The target is a DUF1311 domain-containing protein from Sphingomonas cavernae.

Target sequence: MTLVAALVFWAQAAVPPPQEQLQANCAAPAYATDMLVCDDYDLRARDAEMGAMLTQLDATPVTGLPPLIEPQAEWFKRRSRCAFKENHRQCTADAYEERTILLRTLLEPDGAEAPRYRCAASWLPEGAEARILRKRALVIWSKGKRIGVAMQRFEHSDWRPYALLEGTFEQPEVVGSGTSKMKCIGISH

Starting minibinder sequence: MKKKIKNLFKNVKDPEERLQALLIYAKLLFRAFKKLLKEGLVTNEDFFEFYNEIIDEAKEIQKEHPELEEEAEKVLKEMRKIFKEYLKEKKKNK

Predicted starting complex, target first:
């Protein structure tokens, strides 16, 4: 019997589910990644900016959570794993980069963008449309609403985008969390 | 993912005693984890799960029992100390 197995075996406590924390609390940091964020001027600023965007989205809420958008509480929990990765600073920075791009895109006015791709996936019968953002990401719509931002894998990072952009810009592909691949092709004019 | 800390202390009803048990568990966890990680018997993900569950439990008790703020803070301070030591051990192994 290993020491870890013995620790798990010894006792059980009946406790209500903890309240979900959605951003760092730098007045009283608790989680390991909160220590990293709060001690880093740039990451602290990124966390504060994220908080402001979350507040703005509550004032103009996104109807439902499309399958390509990670819930904030789950993103925050996934971010916390960065503290225990080989390059924890880069993992954390990339987590905030992905989240910032997503939130800023969701705050953009509807109808300002022209799609350049049509996309198909078995889990989305109506299909989707997409547009390249800054040669690194794909903004995705279905039924006139943004449903996600897929991003290319970060170099030398333990952070994997929630919606991963693969393939080529001629035929982009999106790998979501728990979904089959979405395949996109350019729109002919 | 299962809430293993809830099961570990389910028979400890007094919230101050649960915080004291968490503090002892936290101190033992890091000693055990260093040995088991070196031997390849556990992963950094296993450590992450135990680490965060201790913090979650301490924060939950503190919210439900504000009079125990000092006791909960002892747990959180120990966890911060453990993370700093974890980072030092990581540097030694590079």
């Amino acid at each position: 019997m290993t020491l870890v197995a013995a620790l798990v075996f010894w006792a059980q406590a009946a406790v209500p589910p903890p309240q979900e924390q959605l951003q760092a609390n730098c007045a009283a940091p608790a989680y390991a990644t909160d220590m990293l964020v709060c001690d880093d001027y740039d990451l602290r600023a990124r966390d504060a900016e994220m908080g402001a965007m979350l507040t703005q989205l509550d004032a103009t809420p996104v109807t439902g959570l499309p399958p390509l958008i990670e819930p904030q509480a789950e993103w925050f929990k996934r971010r916390s794993r960065c503290a225990f990765k080989e390059n924890h600073r880069q993992c954390t920075a990339d987590a905030y980069e992905e989240r910032t791009i997503l939130l800023r895109t969701l705050l953009e006015p509807d109808g300002a963008e022209a799609p350049r791709y049509r996309c198909a996936a078995s889990w989305l019968p109506e299909g989707a449309e997409a547009r390249i953002l800054r040669k690194r990401a794909l903004v995705i719509w279905s039924k006139g609403k943004r449903i996600g931002v897929a991003m290319q894998r970060f170099e030398h990072s333990d952070w994997r985008p929630y919606a991963l952009l693969e393939g080529t810009f001629e035929q982009p592909e999106v790998v979501g969390s728990g979904t089959s691949k979405m395949k996109c092709i350019g729109i002919s004019h | 993912m299962k809430k293993k800390i809830k099961n570990l202390f389910k028979n400890v009803k007094d919230p101050e005693e649960r915080l004291q048990a968490l503090l002892i568990y936290a101190k033992l966890l890091f000693r055990a984890f260093k040995k088991l990680l070196k031997e390849g018997l556990v992963t950094n993900e296993d450590f992450f799960e135990f680490y965060n569950e201790i913090i979650d439990e301490a924060k939950e008790i503190q919210k439900e029992h504000p009079e125990l703020e000092e006791e909960a803070e002892k747990v959180l301070k120990e966890m911060r100390k453990i993370f700093k030591e974890y980072l030092k051990e990581k540097k030694k192994n590079k």

All structures and binding changes here are computed predictions, not measurements.

What does p.Ile55Val do in the binder's helix 3, where isoleucine rests against target Ala30 and Tyr31? Predicted affinity increases, and this design replaces the starting binder as the template for further mutations. Valine keeps both partners, while the binder shifts and its Lys90 eases away from target Glu86. The smaller side chain may let the helix settle better against the target loop.

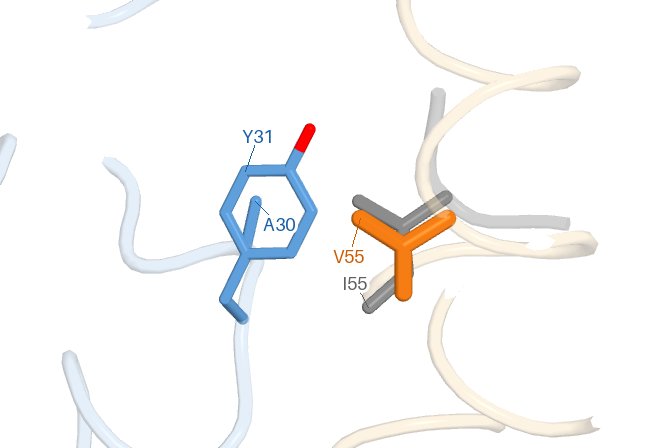
Binder mutation p.Ile55Val beside target Ala30 and Tyr31, with the old side chain gray, the new one orange and target residues blue. Here and below, any dashes link polar atoms that lie close in one sampled model; only those that persist from model to model count as bonds in the text.

How does p.Glu45Gln/p.Tyr51Asn/p.Lys63Met/p.Lys90Glu fare? In helix 3, Glu45 forms a salt bridge with target Arg81, Tyr51 touches target Ala32 and Phe84, and Lys63 meets target Pro18 and Gln19; Lys90 in helix 4 only grazes the target. Binding is predicted to weaken sharply, with no reliable placement of the binder. Losing an aromatic ring and a charge pair could explain this, though the mutations cannot be judged separately.

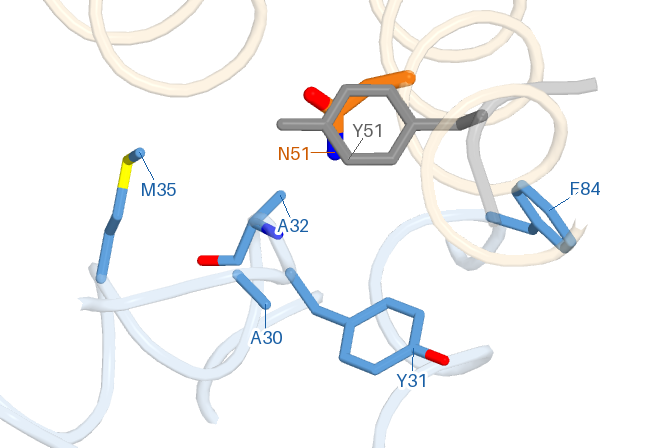
Mutation p.Tyr51Asn near target Ala30, Tyr31, Ala32 and Phe84.

What follows from p.Lys3Glu/p.Asn52Asp/p.Val55Ile? Loop residue Lys3 has no steady target partner, while in helix 3 Asn52 touches target Tyr31 and Val55 touches target Ala30 and Tyr31. Predicted affinity decreases. Those contacts persist, and salt bridges appear from binder Asp52 and Asp56 to target Lys77 and from binder Glu45 to target Lys85. Restoring the bulkier isoleucine may outweigh anything these charge pairs offer.

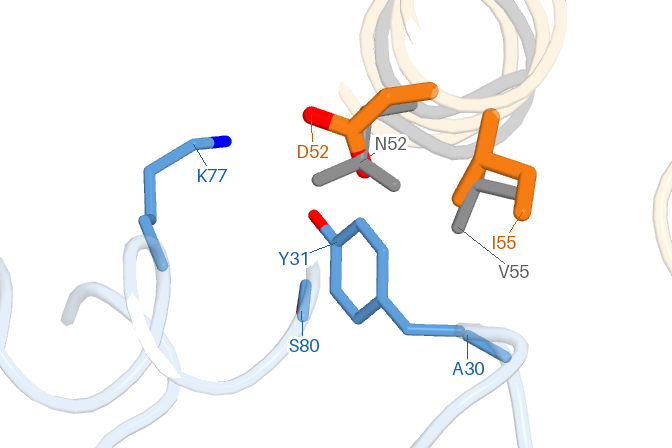
Mutations p.Asn52Asp/p.Val55Ile with target Ala30, Tyr31, Lys77 and Ser80.

Leu76 in the binder's helix 4 only brushes target Ala30, so what is the effect of p.Leu76Ala? There is a large decrease in predicted affinity, and the bound arrangement becomes uncertain. So slight a contact does not explain the loss; leucine's bulk may instead support the binder's own helices.

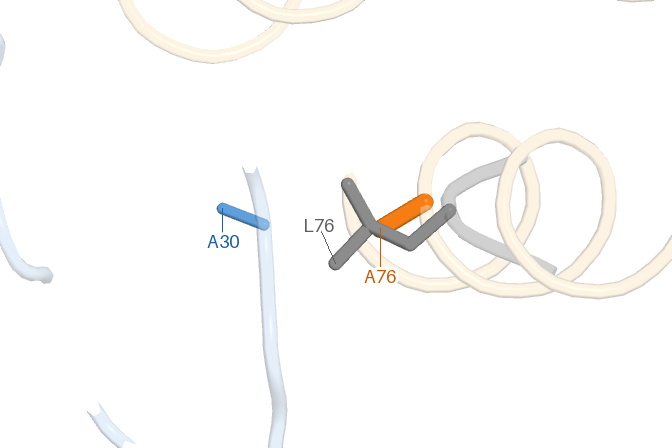
Mutation p.Leu76Ala beside target Ala30.

What happens with p.Phe48Trp, at a helix 3 position lying against target Ser80, Arg81 and Phe84? The mutation is predicted to weaken binding. Tryptophan still touches target Arg81 and Phe84, and both it and binder Asn52 hydrogen bond to target Ser80. Despite these bonds, the larger ring probably fits this surface less well.

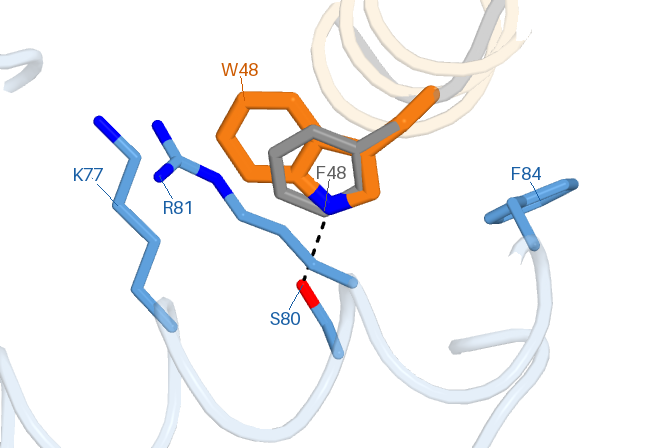
Mutation p.Phe48Trp with target Ser80, Arg81 and Phe84, the template laid onto the new pose.

How does p.Glu60Lys/p.Leu76Tyr/p.Phe83Tyr compare with the template? Glu60 in helix 3 makes no lasting target contact; in helix 4, Leu76 skims target Ala30 and Phe83 sits among target Ala32, Met35, Leu36, Ala83 and Phe84. Predicted affinity increases, making this the new template. Lys60 stays free of the target, Tyr76 leans on target Ala30, and Tyr83 trades contact with target Leu36 for a hydrogen bond to the backbone of target Ala83.

Elsewhere, binder Tyr51 gains a hydrogen bond to the target's Ala30 backbone and touches its Tyr31, binder Asn44 reaches target Phe84, and binder Lys63 loses its bond to target Gln19. Fuller aromatic packing and hydroxyl bonds to backbone plausibly help, but no one mutation can take the credit.

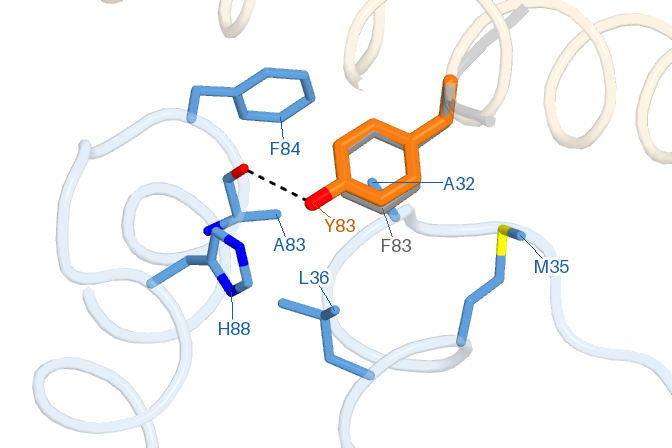
Mutation p.Phe83Tyr among target Ala32, Met35, Leu36, Ala83 and Phe84.

What comes of p.Phe47Tyr/p.Lys59Tyr/p.Arg80Trp? In helix 3, Phe47 touches target Phe84, and Lys59 hydrogen bonds to target Gln21 while lying along target Tyr31. Arg80 in helix 4 bonds to the target's Pro29 backbone and touches its Met35. Predicted affinity decreases steeply, leaving no trustworthy complex to inspect. Rigid rings may be poor substitutes for flexible hydrogen bond donors, although the added hydroxyl at binder position 47 could also matter.

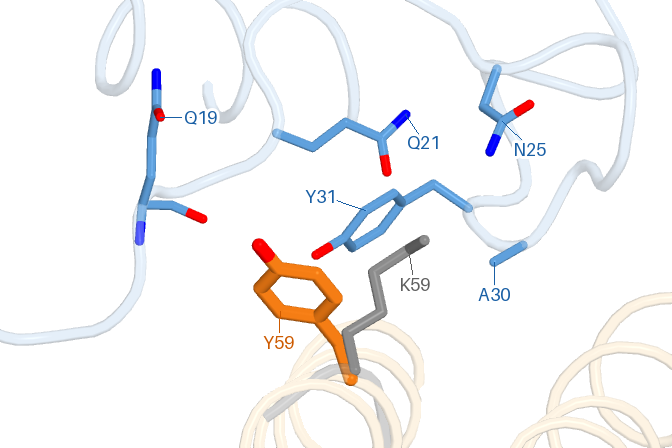
Mutation p.Lys59Tyr near target Gln21 and Tyr31, the variant laid onto the template's pose.

What about p.Tyr51Arg/p.Asn52Ser/p.Tyr83Glu? Both binder tyrosines bond to target backbone and touch target Ala32 and Phe84, while Asn52 meets target Tyr31. This design is predicted to weaken binding greatly, and its position on the target is unresolved. Charged side chains are probably ill suited to the largely nonpolar patch the rings cover.

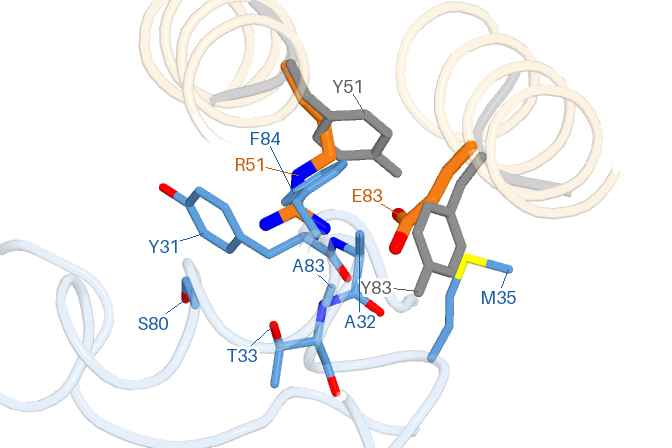
Mutations p.Tyr51Arg/p.Tyr83Glu near target Ala32, Met35 and Phe84, the variant laid onto the template's pose.

How does the interface respond to p.Tyr51Asn/p.Tyr83Trp/p.Lys90Asn, which replaces the same two tyrosines and a lysine grazing target Glu86? Predicted affinity decreases markedly, and no dependable binding mode emerges. Asparagine may be too short and tryptophan the wrong shape to reproduce the tyrosines' packing and backbone bonds.

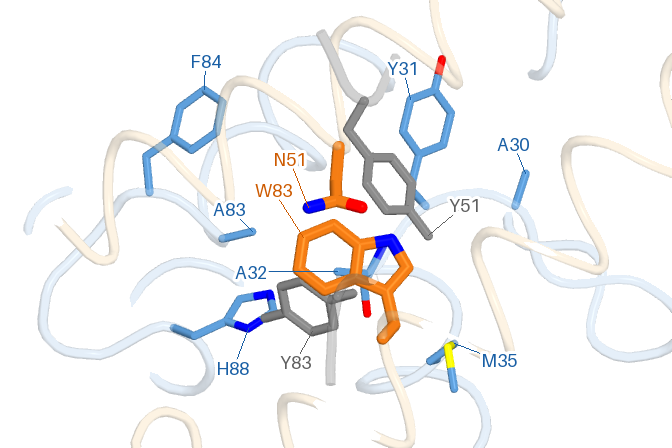
Mutations p.Tyr51Asn/p.Tyr83Trp with target Ala30, Ala32, Ala83 and Phe84.

What does p.Phe48Ile do, given that the template's Phe48 spans target Lys77, Ser80, Arg81 and Phe84? It is predicted to weaken binding severely. Isoleucine retains only target Arg81 and Phe84, and the binder shifts. Its Glu45 gains a salt bridge to target Lys85, but its Asn44 leaves target Phe84 and its Tyr51 leaves target Ala30 and Tyr31. Since tryptophan also loses ground, the site seems to favor a flat ring of phenylalanine's size.

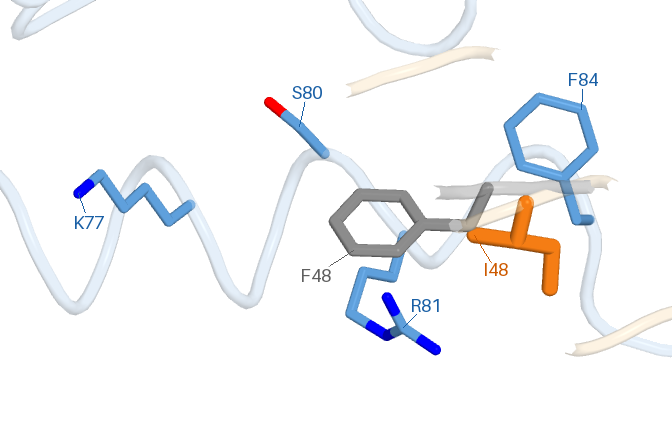
Mutation p.Phe48Ile beside target Lys77, Ser80, Arg81 and Phe84.

What results from p.Lys13Glu/p.Phe33Tyr/p.Asn44Asp/p.Lys63Arg? Loop residue Lys13 and helix 2 residue Phe33 lack steady target partners; in helix 3, Asn44 touches target Phe84 and Lys63 touches target Pro18. The combination is predicted to strengthen binding and becomes the template. Glu13 and Tyr33 stay out of the interface, Asp44 keeps target Phe84, and Arg63 covers target Pro18 and Gln19. Arginine's longer reach may help, but its contribution is not isolated.

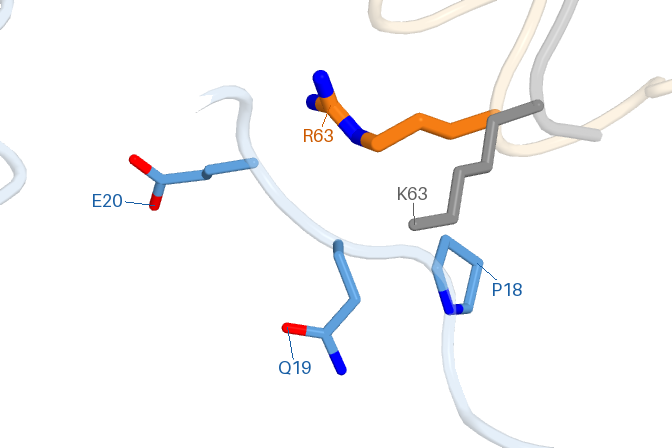
Mutation p.Lys63Arg near target Pro18, Gln19 and Glu20.

Where does p.Ala32Asn/p.Asn52Asp/p.Arg63Lys lead? The binder's own Ala32, in helix 2, has no stable target contact, whereas Asn52 touches target Tyr31 and Arg63 touches target Pro18 and Gln19. A large decrease in predicted affinity follows. The binder moves, bringing Asn32 onto target Phe84 and leaving Asp52 and Lys63 without steady partners. Its Asp44 and Phe47 lose target Phe84, and its Glu45 loses target Arg81. The displacement of helix 3 probably accounts for the decrease, though which mutation drives it is unclear.

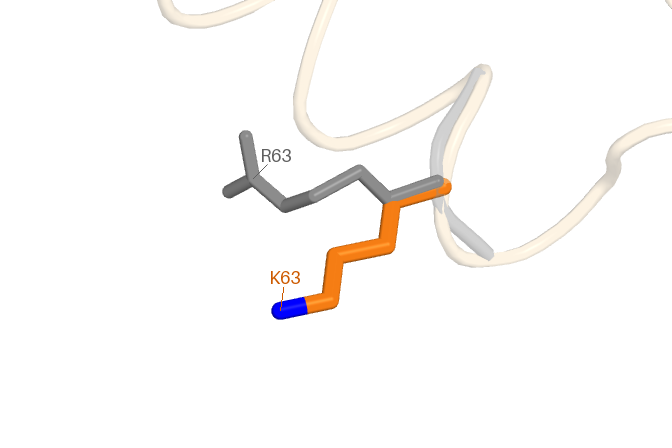
Mutation p.Arg63Lys, with the template laid onto the new pose and no target residue drawn.

What is the effect of p.Phe48Ile/p.Arg63Lys/p.Arg80Lys? Phe48 lies against target Ser80, Arg81 and Phe84, Arg63 against target Pro18 and Gln19, and Arg80 against target Pro29 and Met35. Binding is predicted to weaken substantially, and new contacts cannot be assigned reliably. Isoleucine at position 48 is costly by itself on an earlier template, so the lysines need not be responsible.

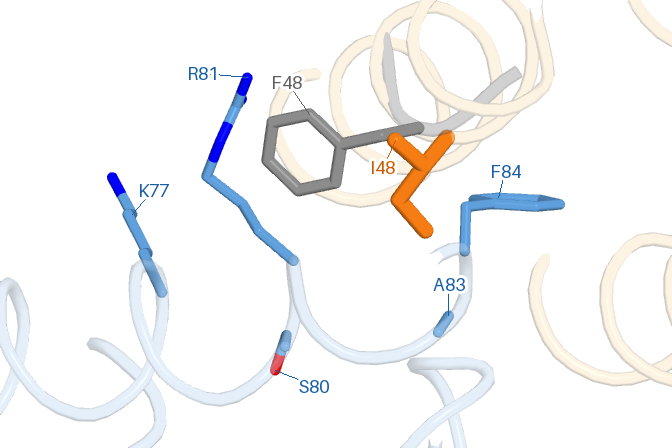
Mutation p.Phe48Ile with target Ser80, Arg81, Ala83 and Phe84.

How does p.Tyr51Ser fare, when the tyrosine bonds to the target's Ala30 backbone and touches its Tyr31, Ala32 and Phe84? Predicted affinity decreases sharply. Serine makes no lasting target contact, and binder Asp44, Phe48 and Asn52 lose target Phe84, Ser80 and Tyr31 respectively, although Asn52 gains a backbone bond to target Ser80. A hydroxyl alone appears insufficient without the ring that spans the target's loop and helix.

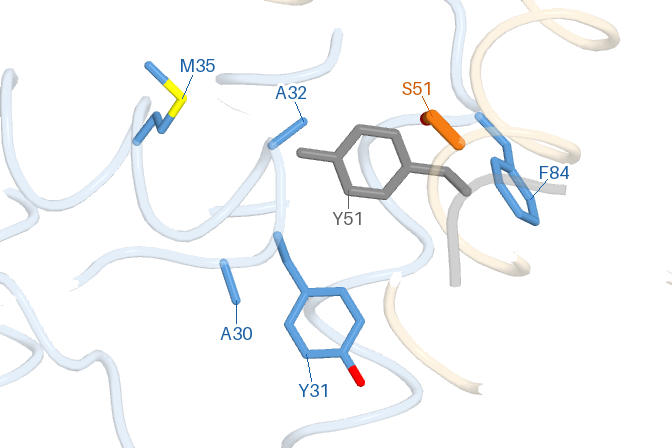
Mutation p.Tyr51Ser near target Ala30, Tyr31, Ala32 and Phe84.

What happens with p.Asp44Ile/p.Arg63Val/p.Arg80Trp/p.Tyr83Met? Asp44 touches target Phe84, Arg63 meets target Pro18 and Gln19, and Arg80 and Tyr83 both contact target Met35 and bond to target backbone. These mutations are predicted to weaken binding greatly, and the binder cannot be placed with confidence. Greater hydrophobicity probably cannot replace the shapes and hydrogen bonds removed.

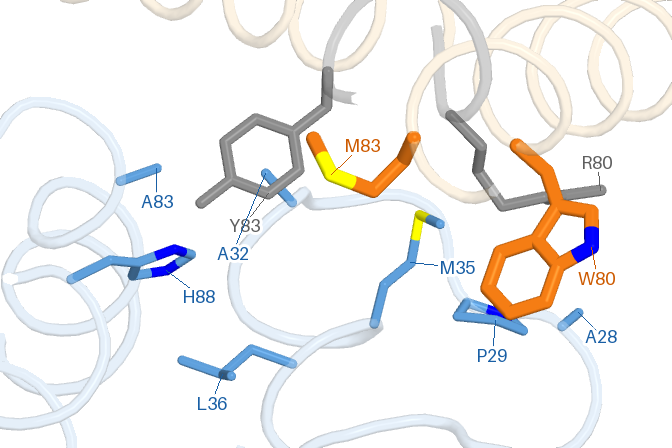
Mutations p.Arg80Trp/p.Tyr83Met near target Pro29, Ala32, Met35 and Ala83.

The best design overall is the template carrying p.Lys13Glu/p.Phe33Tyr/p.Asn44Asp/p.Lys63Arg on top of p.Ile55Val and p.Glu60Lys/p.Leu76Tyr/p.Phe83Tyr. Its predicted affinity is far higher than the starting binder's, and its interface is modelled with confidence.

Final minibinder sequence: MKKKIKNLFKNVEDPEERLQALLIYAKLLFRAYKKLLKEGLVTDEDFFEFYNEIVDEAKKIQREHPELEEEAEKVYKEMRKIYKEYLKEKKKNK

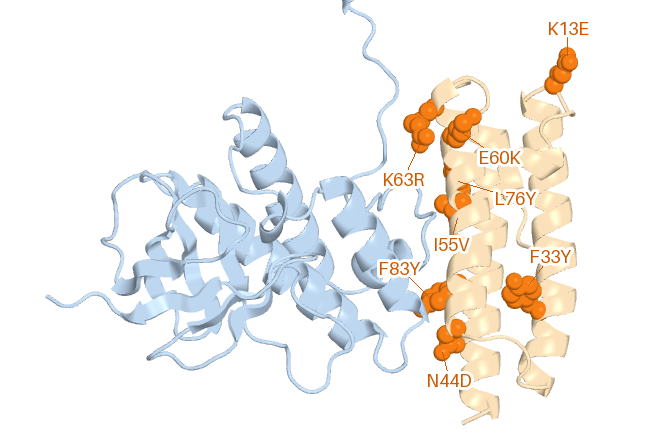
The whole final complex, with the target pale blue, the binder pale orange and side chains that differ from the start as orange spheres.

Against this target, the predictions favor an aromatic cluster from binder helices 3 and 4 around target Phe84. Phe48 and Tyr51 have the clearest support, joined by Phe47, Tyr83 and Tyr86, with the hydroxyls of Tyr51 and Tyr83 reaching target backbone. Near target Ala30, they favor a small valine at binder position 55 and a bulky residue such as tyrosine at 76. The best design also pairs binder Glu45, Asp56, Lys59, Arg63 and Arg80 with target Arg81, Tyr31, Gln21, Gln19 and Pro29 respectively, though none of these polar residues is tested alone.

The predictions disfavor enlarging or removing the ring at binder position 48 and shrinking 51 or 76. Less certainly, because other mutations accompany them, they also disfavor aspartate at 52, replacing Arg80, and glutamate, tryptophan or methionine at 83. Extra salt bridges or hydrogen bonds do not guarantee higher predicted affinity, so preserving the aromatic fit comes first.